# Shaping a minibinder against a DUF2624 protein

The surface this binder covers is mostly helical, and it mixes aliphatic and aromatic side chains with polar and charged ones. It belongs to a DUF2624 domain-containing protein from Bacillaceae, and the sequence shown may be just one domain of that protein. The binder is a 92-residue minibinder.

Target sequence: MNPIVRQMVNQKIRNLTVKELIKLGRENNISLTVKQATAVLNILQDQPFDIGNKNIVLNVNNQLKQLDPALYKKARQLLKPYESYLDYSLD

Starting binder: MSKEFSEEEKKELRLRLYIGVVGSALFKTGKFKDEETFKEVMDKFQEFLNSPAYSSEESLIKFLMEVLDMSEEEAKEIVKEEKELLKESLNN

At the outset, binder helix 1 lies against target residues including Q7, M8, Q11, K12 and L24. The loop after it reaches target L24 and Y82, while binder helix 2 spans target I4, V5 and M8 and the stretch from P81 to Y85. Every structure and every change in binding here comes from computation, not from measurement.

Each trial applies one or more swaps to the baseline, meaning the best design so far, and is compared with it. Swaps always name binder residues.

## Trial 1

Q: What happens when the starting binder takes E35P and M42I in helix 2, plus L85I in helix 4?

A: The combination is predicted to strengthen binding, and it becomes the baseline. Binder P35 still rests on target P81 but gives up the glutamate's hydrogen bond to target S84. Binder I42 keeps target V5 and M8, and binder I85 just reaches target N15. Target I4 loses binder positions 19 and 42 and meets binder Q46 instead. Less flexible side chains may suit this surface, but no single swap can be credited.

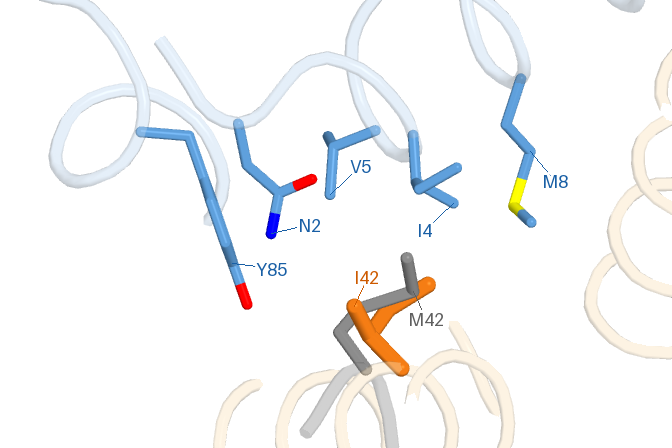
M42I near target I4, V5 and M8, with the old side chain in gray, the new one in orange and target residues in blue. In every panel, a dashed line is a polar contact in that particular model; the text goes by what most predictions agree on, which may be fewer bonds.

## Trial 2

Q: How does F45I, in helix 2, affect binding?

A: It is predicted to weaken binding, so the baseline stays. The phenylalanine touches target I4 and M8, whereas isoleucine reaches only I4. Binder I42 picks up target I4, but binder V22 loses target M8, binder L49 loses target I4, and binder Q46 loses a hydrogen bond to target N2. The β-branched shape may unsettle the surrounding packing.

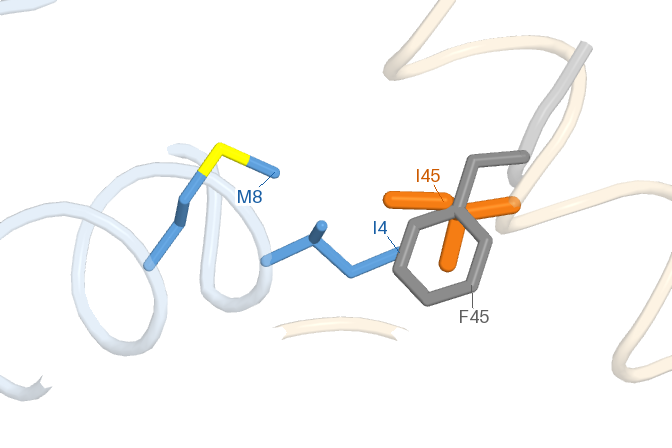
F45I beside target I4 and M8.

## Trial 3

Q: What follows from V22D in helix 1 together with K39I in helix 2?

A: Weaker binding is predicted, and neither swap is kept. Binder D22 lies against target M8 as the valine does, while binder I39 makes fuller contact with target Y85 than the lysine manages. Holding a carboxylate against a nonpolar methionine probably costs more than that added contact returns, though the two swaps are not tested separately.

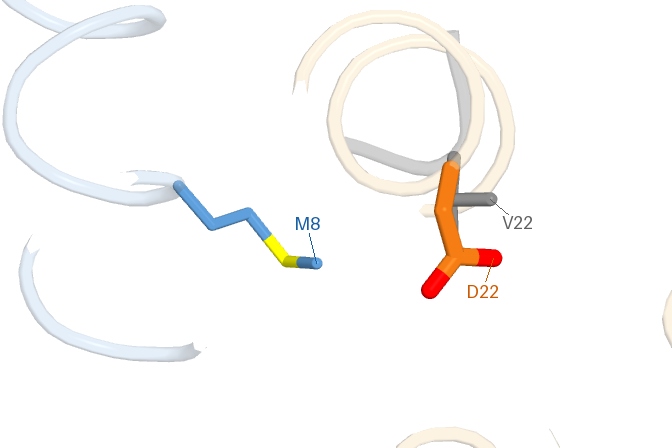
V22D beside target M8.

## Trial 4

Q: What does T37V do in helix 2?

A: Predicted binding is about the same, and the baseline keeps its threonine. Neither side chain holds a lasting contact with the target, so replacing a hydroxyl with a methyl group here presumably leaves the interface alone.

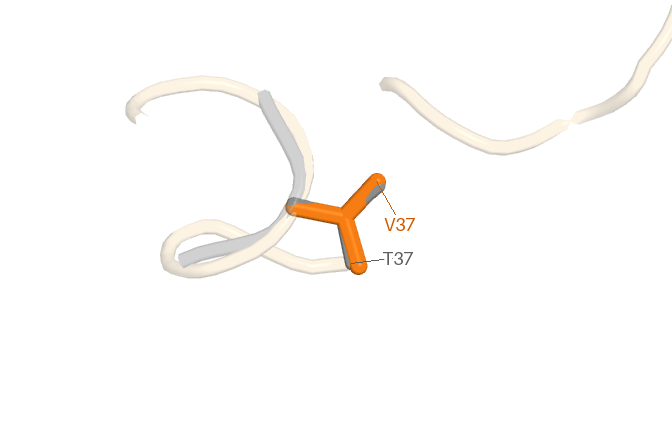
T37V, with no target residue near enough to be drawn.

## Trial 5

Q: How does the design fare with F27V in helix 1?

A: The swap is predicted to leave binding roughly unchanged, and it is not adopted. Binder F27 spreads across target K12, L16, E20 and L24, while valine only grazes K12 and L24. Binder F32 also loses target L24. The contacts do not explain why this costs so little, but the result suggests that the ring is dispensable.

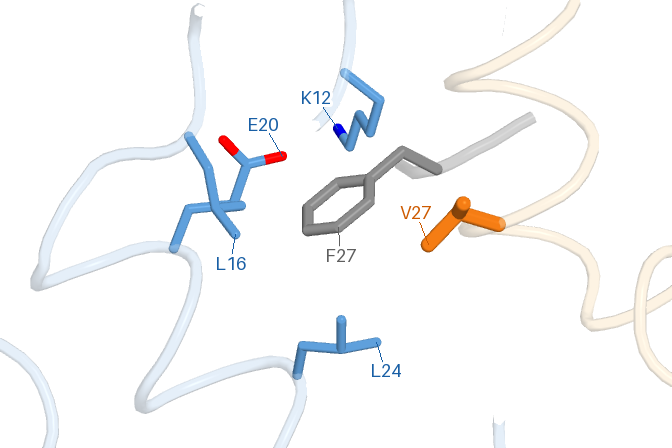
F27V among target K12, L16, E20 and L24.

## Trial 6

Q: What is the effect of R16K in helix 1?

A: No clear change in binding is predicted, so R16 stays. Both residues hydrogen-bond to target Q11, and because the bond involves backbone, it plausibly depends little on the binder's side chain. Binder P35 slips off target P81 without an evident penalty.

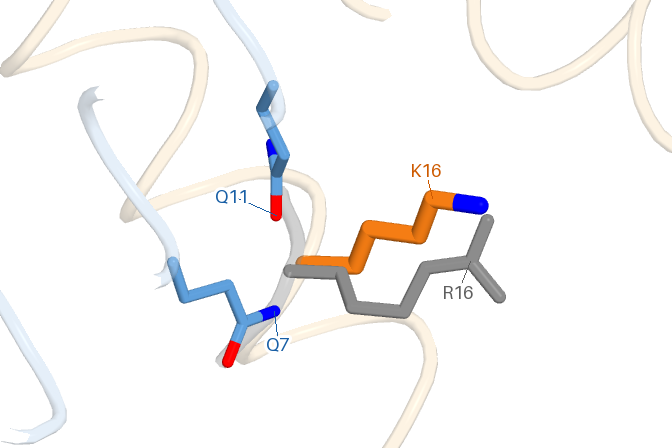
R16K near target Q7 and Q11.

## Trial 7

Q: What comes of I19Q and F27M in helix 1, combined with F38Y in helix 2?

A: Together they are predicted to weaken binding greatly, and all are dropped. In the baseline, binder I19 meets target Q7, M8 and Q11, binder F27 covers the patch around target K12 and L24, and binder F38 sits against target V5, Y82 and Y85. The variant cannot be placed reliably on the target, so its contacts are unknown. Adding polar groups at binder positions 19 and 38 may disrupt nonpolar packing, but the cause is not isolated.

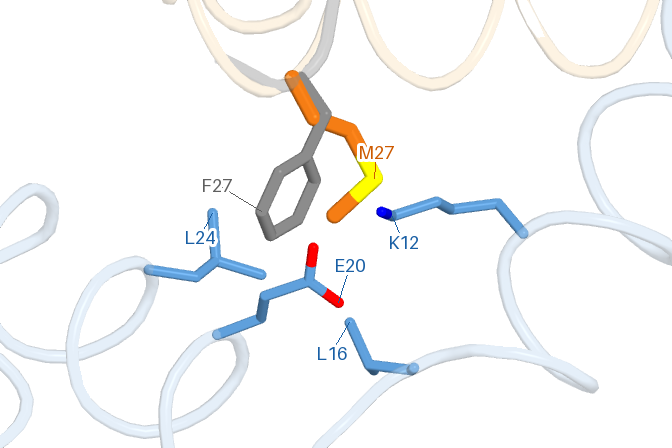
F27M, with the variant laid onto the earlier design's pose, near target K12, L16, E20 and L24.

## Trial 8

Q: How does R16Q, in helix 1, compare with the baseline?

A: The two are about level in predicted binding, and the baseline stands. Glutamine retains the backbone hydrogen bond with target Q11, while binder F27 loses touch with target E20. Taken with R16K, this suggests that the position needs neither arginine's shape nor its positive charge.

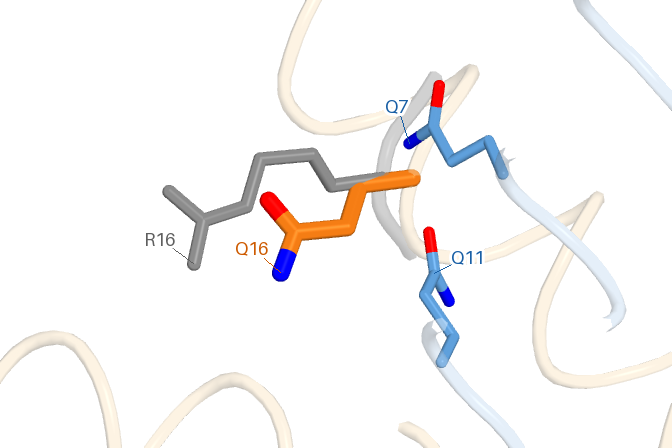
R16Q near target Q7 and Q11.

## Trial 9

Q: What happens with R16E in helix 1, F38I in helix 2 and I85N in helix 4?

A: This set is predicted to weaken binding and is left behind. Binder E16 keeps the backbone bond with target Q11 and adds a salt bridge to target R14. However, binder I38 loses target V5 while retaining Y82 and Y85, binder N85 gives up a light touch on target N15, and binder F27 leaves target L16. The lost packing may outweigh the salt bridge, though each swap's share is unknown.

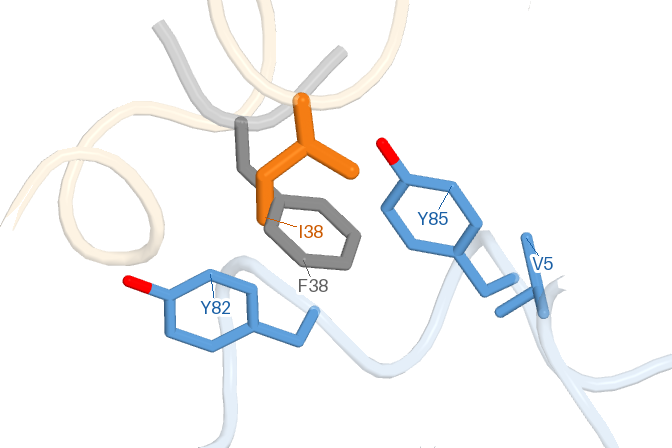
F38I beside target V5, Y82 and Y85.

## Trial 10

Q: What does F32W do in the loop between helices 1 and 2?

A: Binding is predicted to strengthen, and W32 joins the baseline. Going into this trial, binder F32 leans only on target L24. Tryptophan keeps that contact, extends to target L78 and Y82, and gains a backbone hydrogen bond with Y82. The gain belongs to this swap alone, probably because the larger ring system bridges nonpolar side chains from separate stretches of the target.

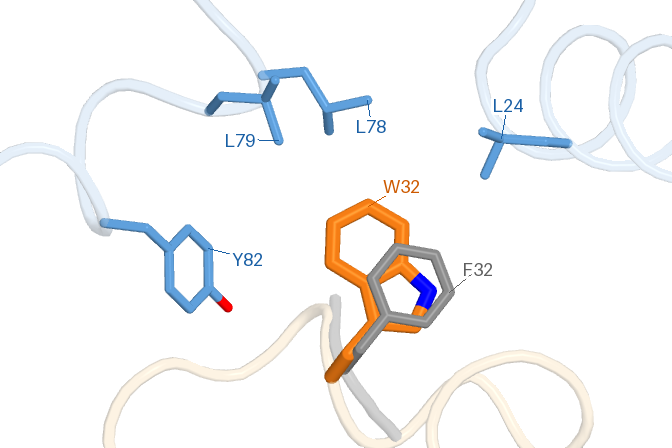
F32W among target L24, L78, L79 and Y82.

## Trial 11

Q: How does binding respond to F45Y in helix 2?

A: It is predicted to weaken, and the swap is not carried forward. Tyrosine holds target I4 but loses the phenylalanine's contact with target M8, and binder F27 loses target L16. The only chemical addition is a hydroxyl, which may be poorly accommodated beside these nonpolar residues.

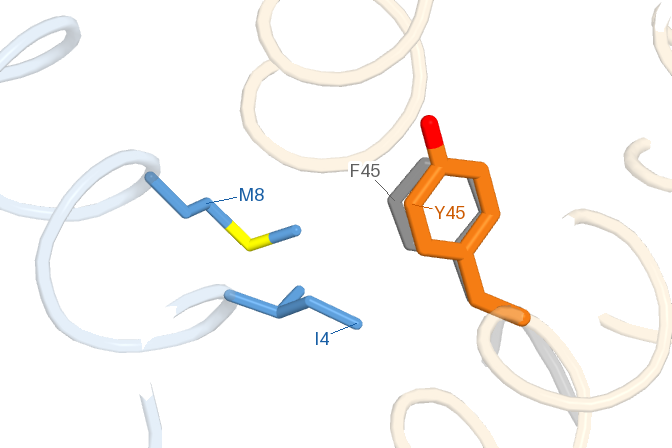
F45Y beside target I4 and M8.

## Trial 12

Q: What results from pairing F27L in helix 1 with F45L in helix 2?

A: The pair is predicted to strengthen binding, and both leucines enter the baseline. Binder L27 keeps target K12 and L24 but not L16 or E20, and binder L45 keeps target I4 but not M8. Nearby, binder L26 gains target M8 and binder I42 gains target I4, while binder W32 loses target L24 and binder Q46 loses its hydrogen bond to target N2.

The leucines may let their neighbours settle more closely, although neither is tested alone. Isoleucine, tyrosine and leucine at binder position 45 all lose target M8, so that loss cannot by itself explain their differing outcomes.

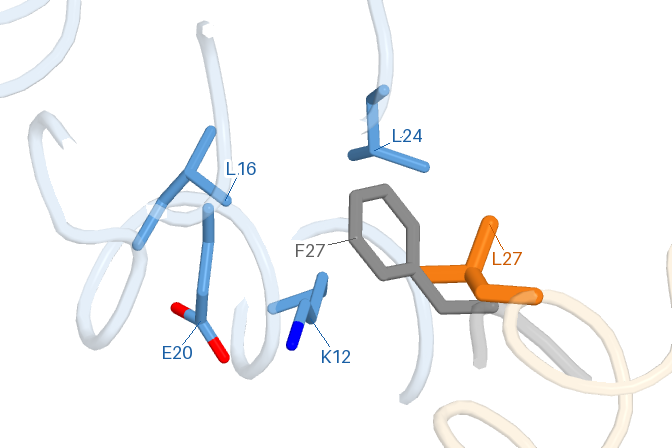
F27L among target K12, L16, E20 and L24.

## Trial 13

Q: What happens when helix 1 takes L15N, I19M and L26S?

A: Predicted binding weakens sharply, so the baseline is retained. Binder N15 loses a faint contact with target Q7. Binder M19 keeps target Q7 but loses M8, and binder S26 and V22 also part from target M8. Binder F38 loses target V5. New contacts form between binder S24 and target K12, binder W32 and target L79, and binder D34 and target Y82, without making up the difference. Stripping the nonpolar cover from target M8 is a likely explanation.

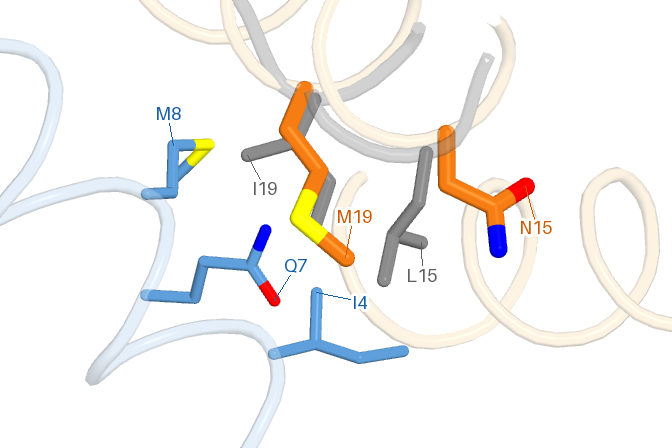
I19M and L15N near target I4, Q7 and M8.

## Trial 14

Q: What is the effect of S24D in helix 1?

A: Binding is predicted to hold about steady, and the serine stays. Where binder S24 only brushes target K12, aspartate forms a salt bridge with it, but also sits near the negatively charged target E20. Attraction and repulsion may roughly cancel.

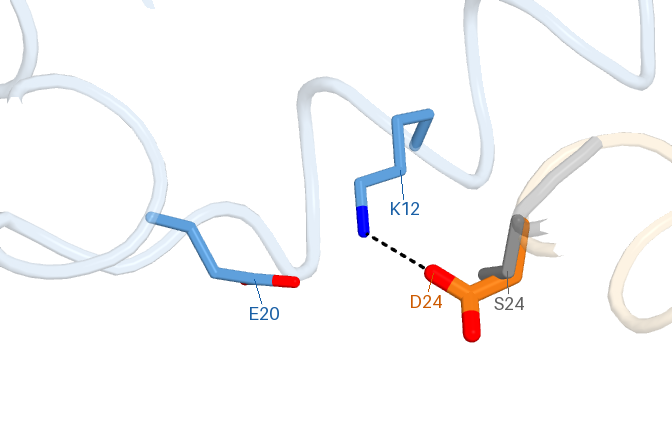
S24D near target K12 and E20.

## Trial 15

Q: And if L15R accompanies S24D in helix 1?

A: The prediction is again for little change in binding, and neither swap is kept. Binder R15 turns the leucine's slight contact with target Q7 into a hydrogen bond, and binder D24 again pairs with target K12 close to E20. Such polar bonds replace bonds to water, which may be why they bring no clear gain.

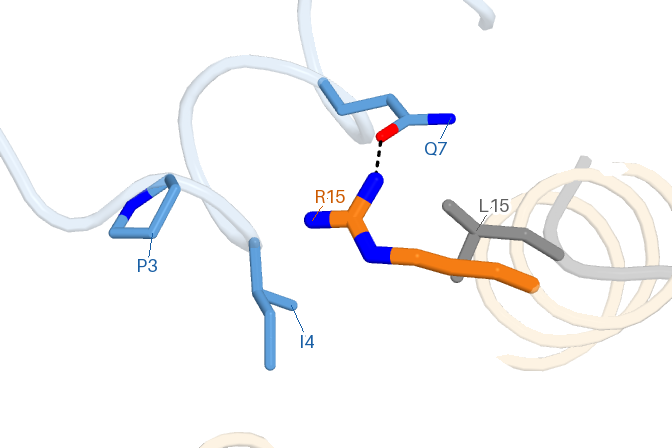
L15R near target P3, I4 and Q7.

## Trial 16

Q: How do L15N in helix 1, Q46E in helix 2 and I85L in helix 4 fare together?

A: They leave predicted binding much as it is, and the baseline carries on. Binder N15 skims target Q7 as the leucine does, and binder E46 preserves the contact with target I4. Binder L85 sits more loosely on target N15, while binder I19 gains target I4. Since L15N is tolerated here, the large loss in trial 13 more likely involves I19M, L26S or both.

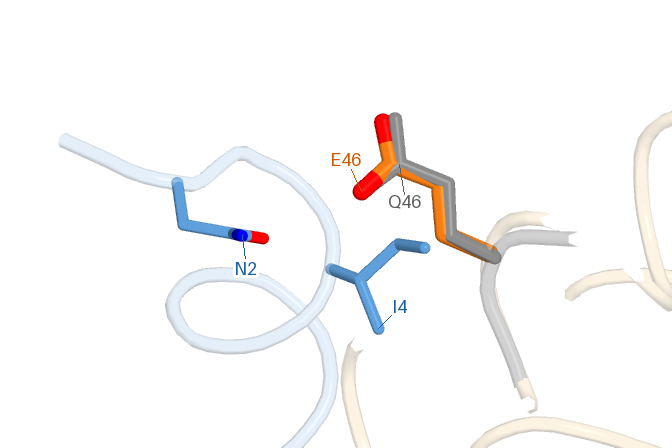
Q46E beside target N2 and I4.

## Trial 17

Q: What follows from P35E in helix 2 with I85E in helix 4?

A: The two glutamates are predicted to weaken binding and are discarded. Binder position 35 shifts from target Y82 to P81, and binder E85 remains against target N15. Binder W32 gains target L79, but binder L45 loses target I4. Charged, flexible side chains may fit these sites less well than proline and isoleucine, though either swap could be responsible.

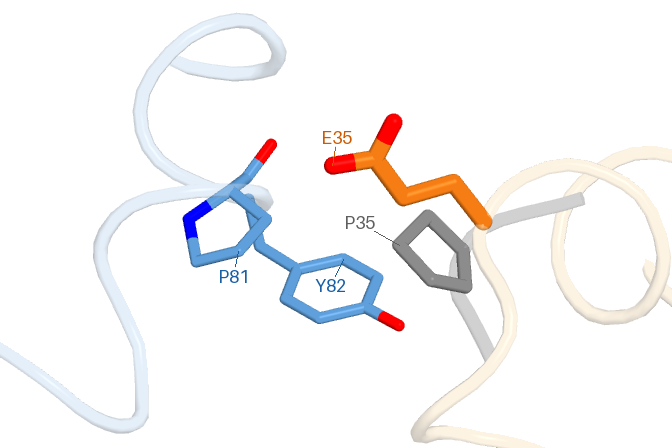
P35E beside target P81 and Y82.

## Trial 18

Q: What do E36D and Q46A in helix 2 do alongside S59G in helix 3?

A: Binding is predicted to be essentially unaffected, and none is adopted. Binder positions 36 and 59 have no persistent contact with the target before or after. Binder A46 scarcely reaches target I4, which suggests that the glutamine's fuller contact there contributes little.

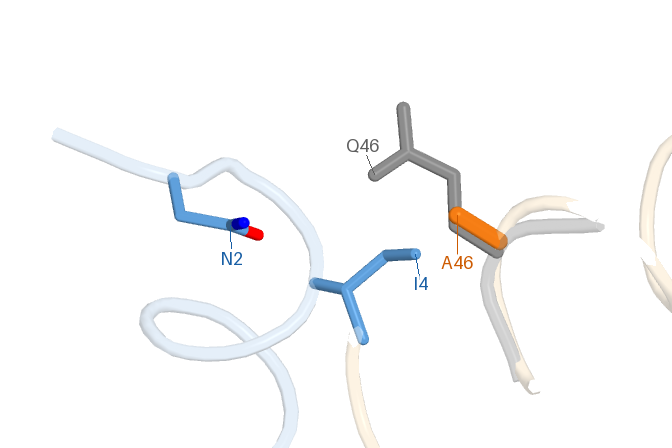
Q46A beside target N2 and I4.

## Trial 19

Q: How does V22L, in helix 1, affect binding?

A: The swap is predicted to weaken binding, so the valine remains. Leucine still contacts target M8, but binder I42 loses target I4. The extra bulk may push neighbouring surfaces apart. Together with the V22D trial, this hints that the site prefers a side chain that is both small and nonpolar.

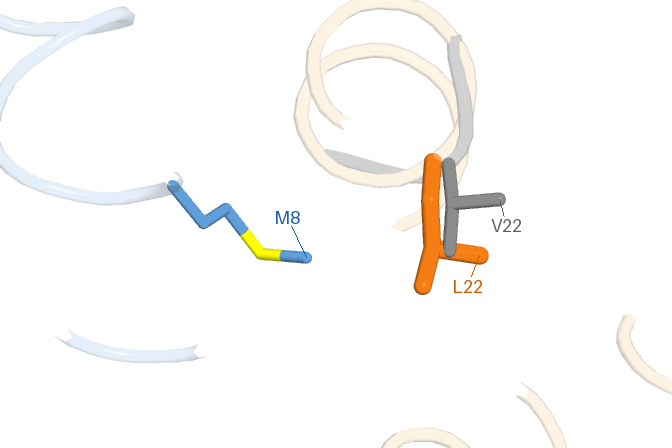
V22L beside target M8.

## The final design

The best design is the baseline set in trial 12, carrying F27L, F32W, E35P, M42I, F45L and L85I. It is predicted to bind far more strongly than the starting binder, and its interface is modelled with confidence.

Final binder: MSKEFSEEEKKELRLRLYIGVVGSALLKTGKWKDPETFKEVIDKLQEFLNSPAYSSEESLIKFLMEVLDMSEEEAKEIVKEEKEILKESLNN

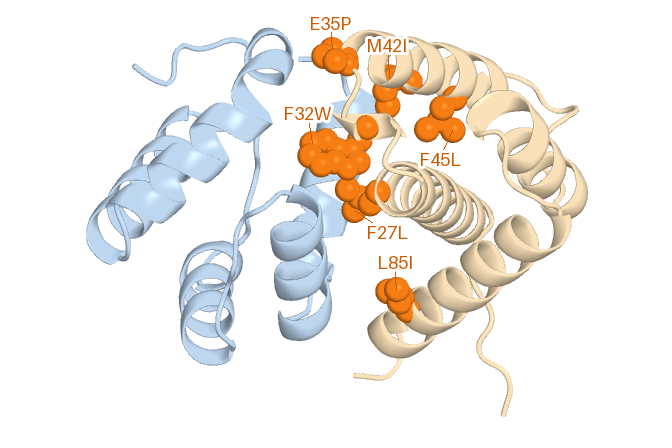
The whole final complex, with the target in pale blue, the binder in pale orange and the side chains that differ from the start as orange spheres.

## What this target wants from a binder

The predictions favor closely fitted nonpolar cover over target I4, V5 and M8. Binder I19, V22, L26 and I42 surround target M8, while binder I42, L45 and L49 meet target I4. Shape appears to matter as well: valine does better than leucine at binder position 22, and leucines at 27 and 45, taken as a pair, do better than phenylalanines.

Around target L78, Y82 and Y85, the predictions favor large aromatic side chains. Tryptophan at binder position 32 is the one gain traced to a single swap. Binder F38 links this region to target V5, though its value, like that of binder P35 against target Y82 and binder I85 against target N15, is inferred only from combined swaps.

Binder positions 16, 24 and 46 tolerate the alternatives tried in the trials with little predicted change, and added polar bonds to target Q7 or K12 bring no clear benefit. The predictions argue against isoleucine or tyrosine at binder position 45, extra bulk at 22 and, less certainly, polar or charged groups at 19, 22, 26 and 38, where the binder meets the target's nonpolar surface.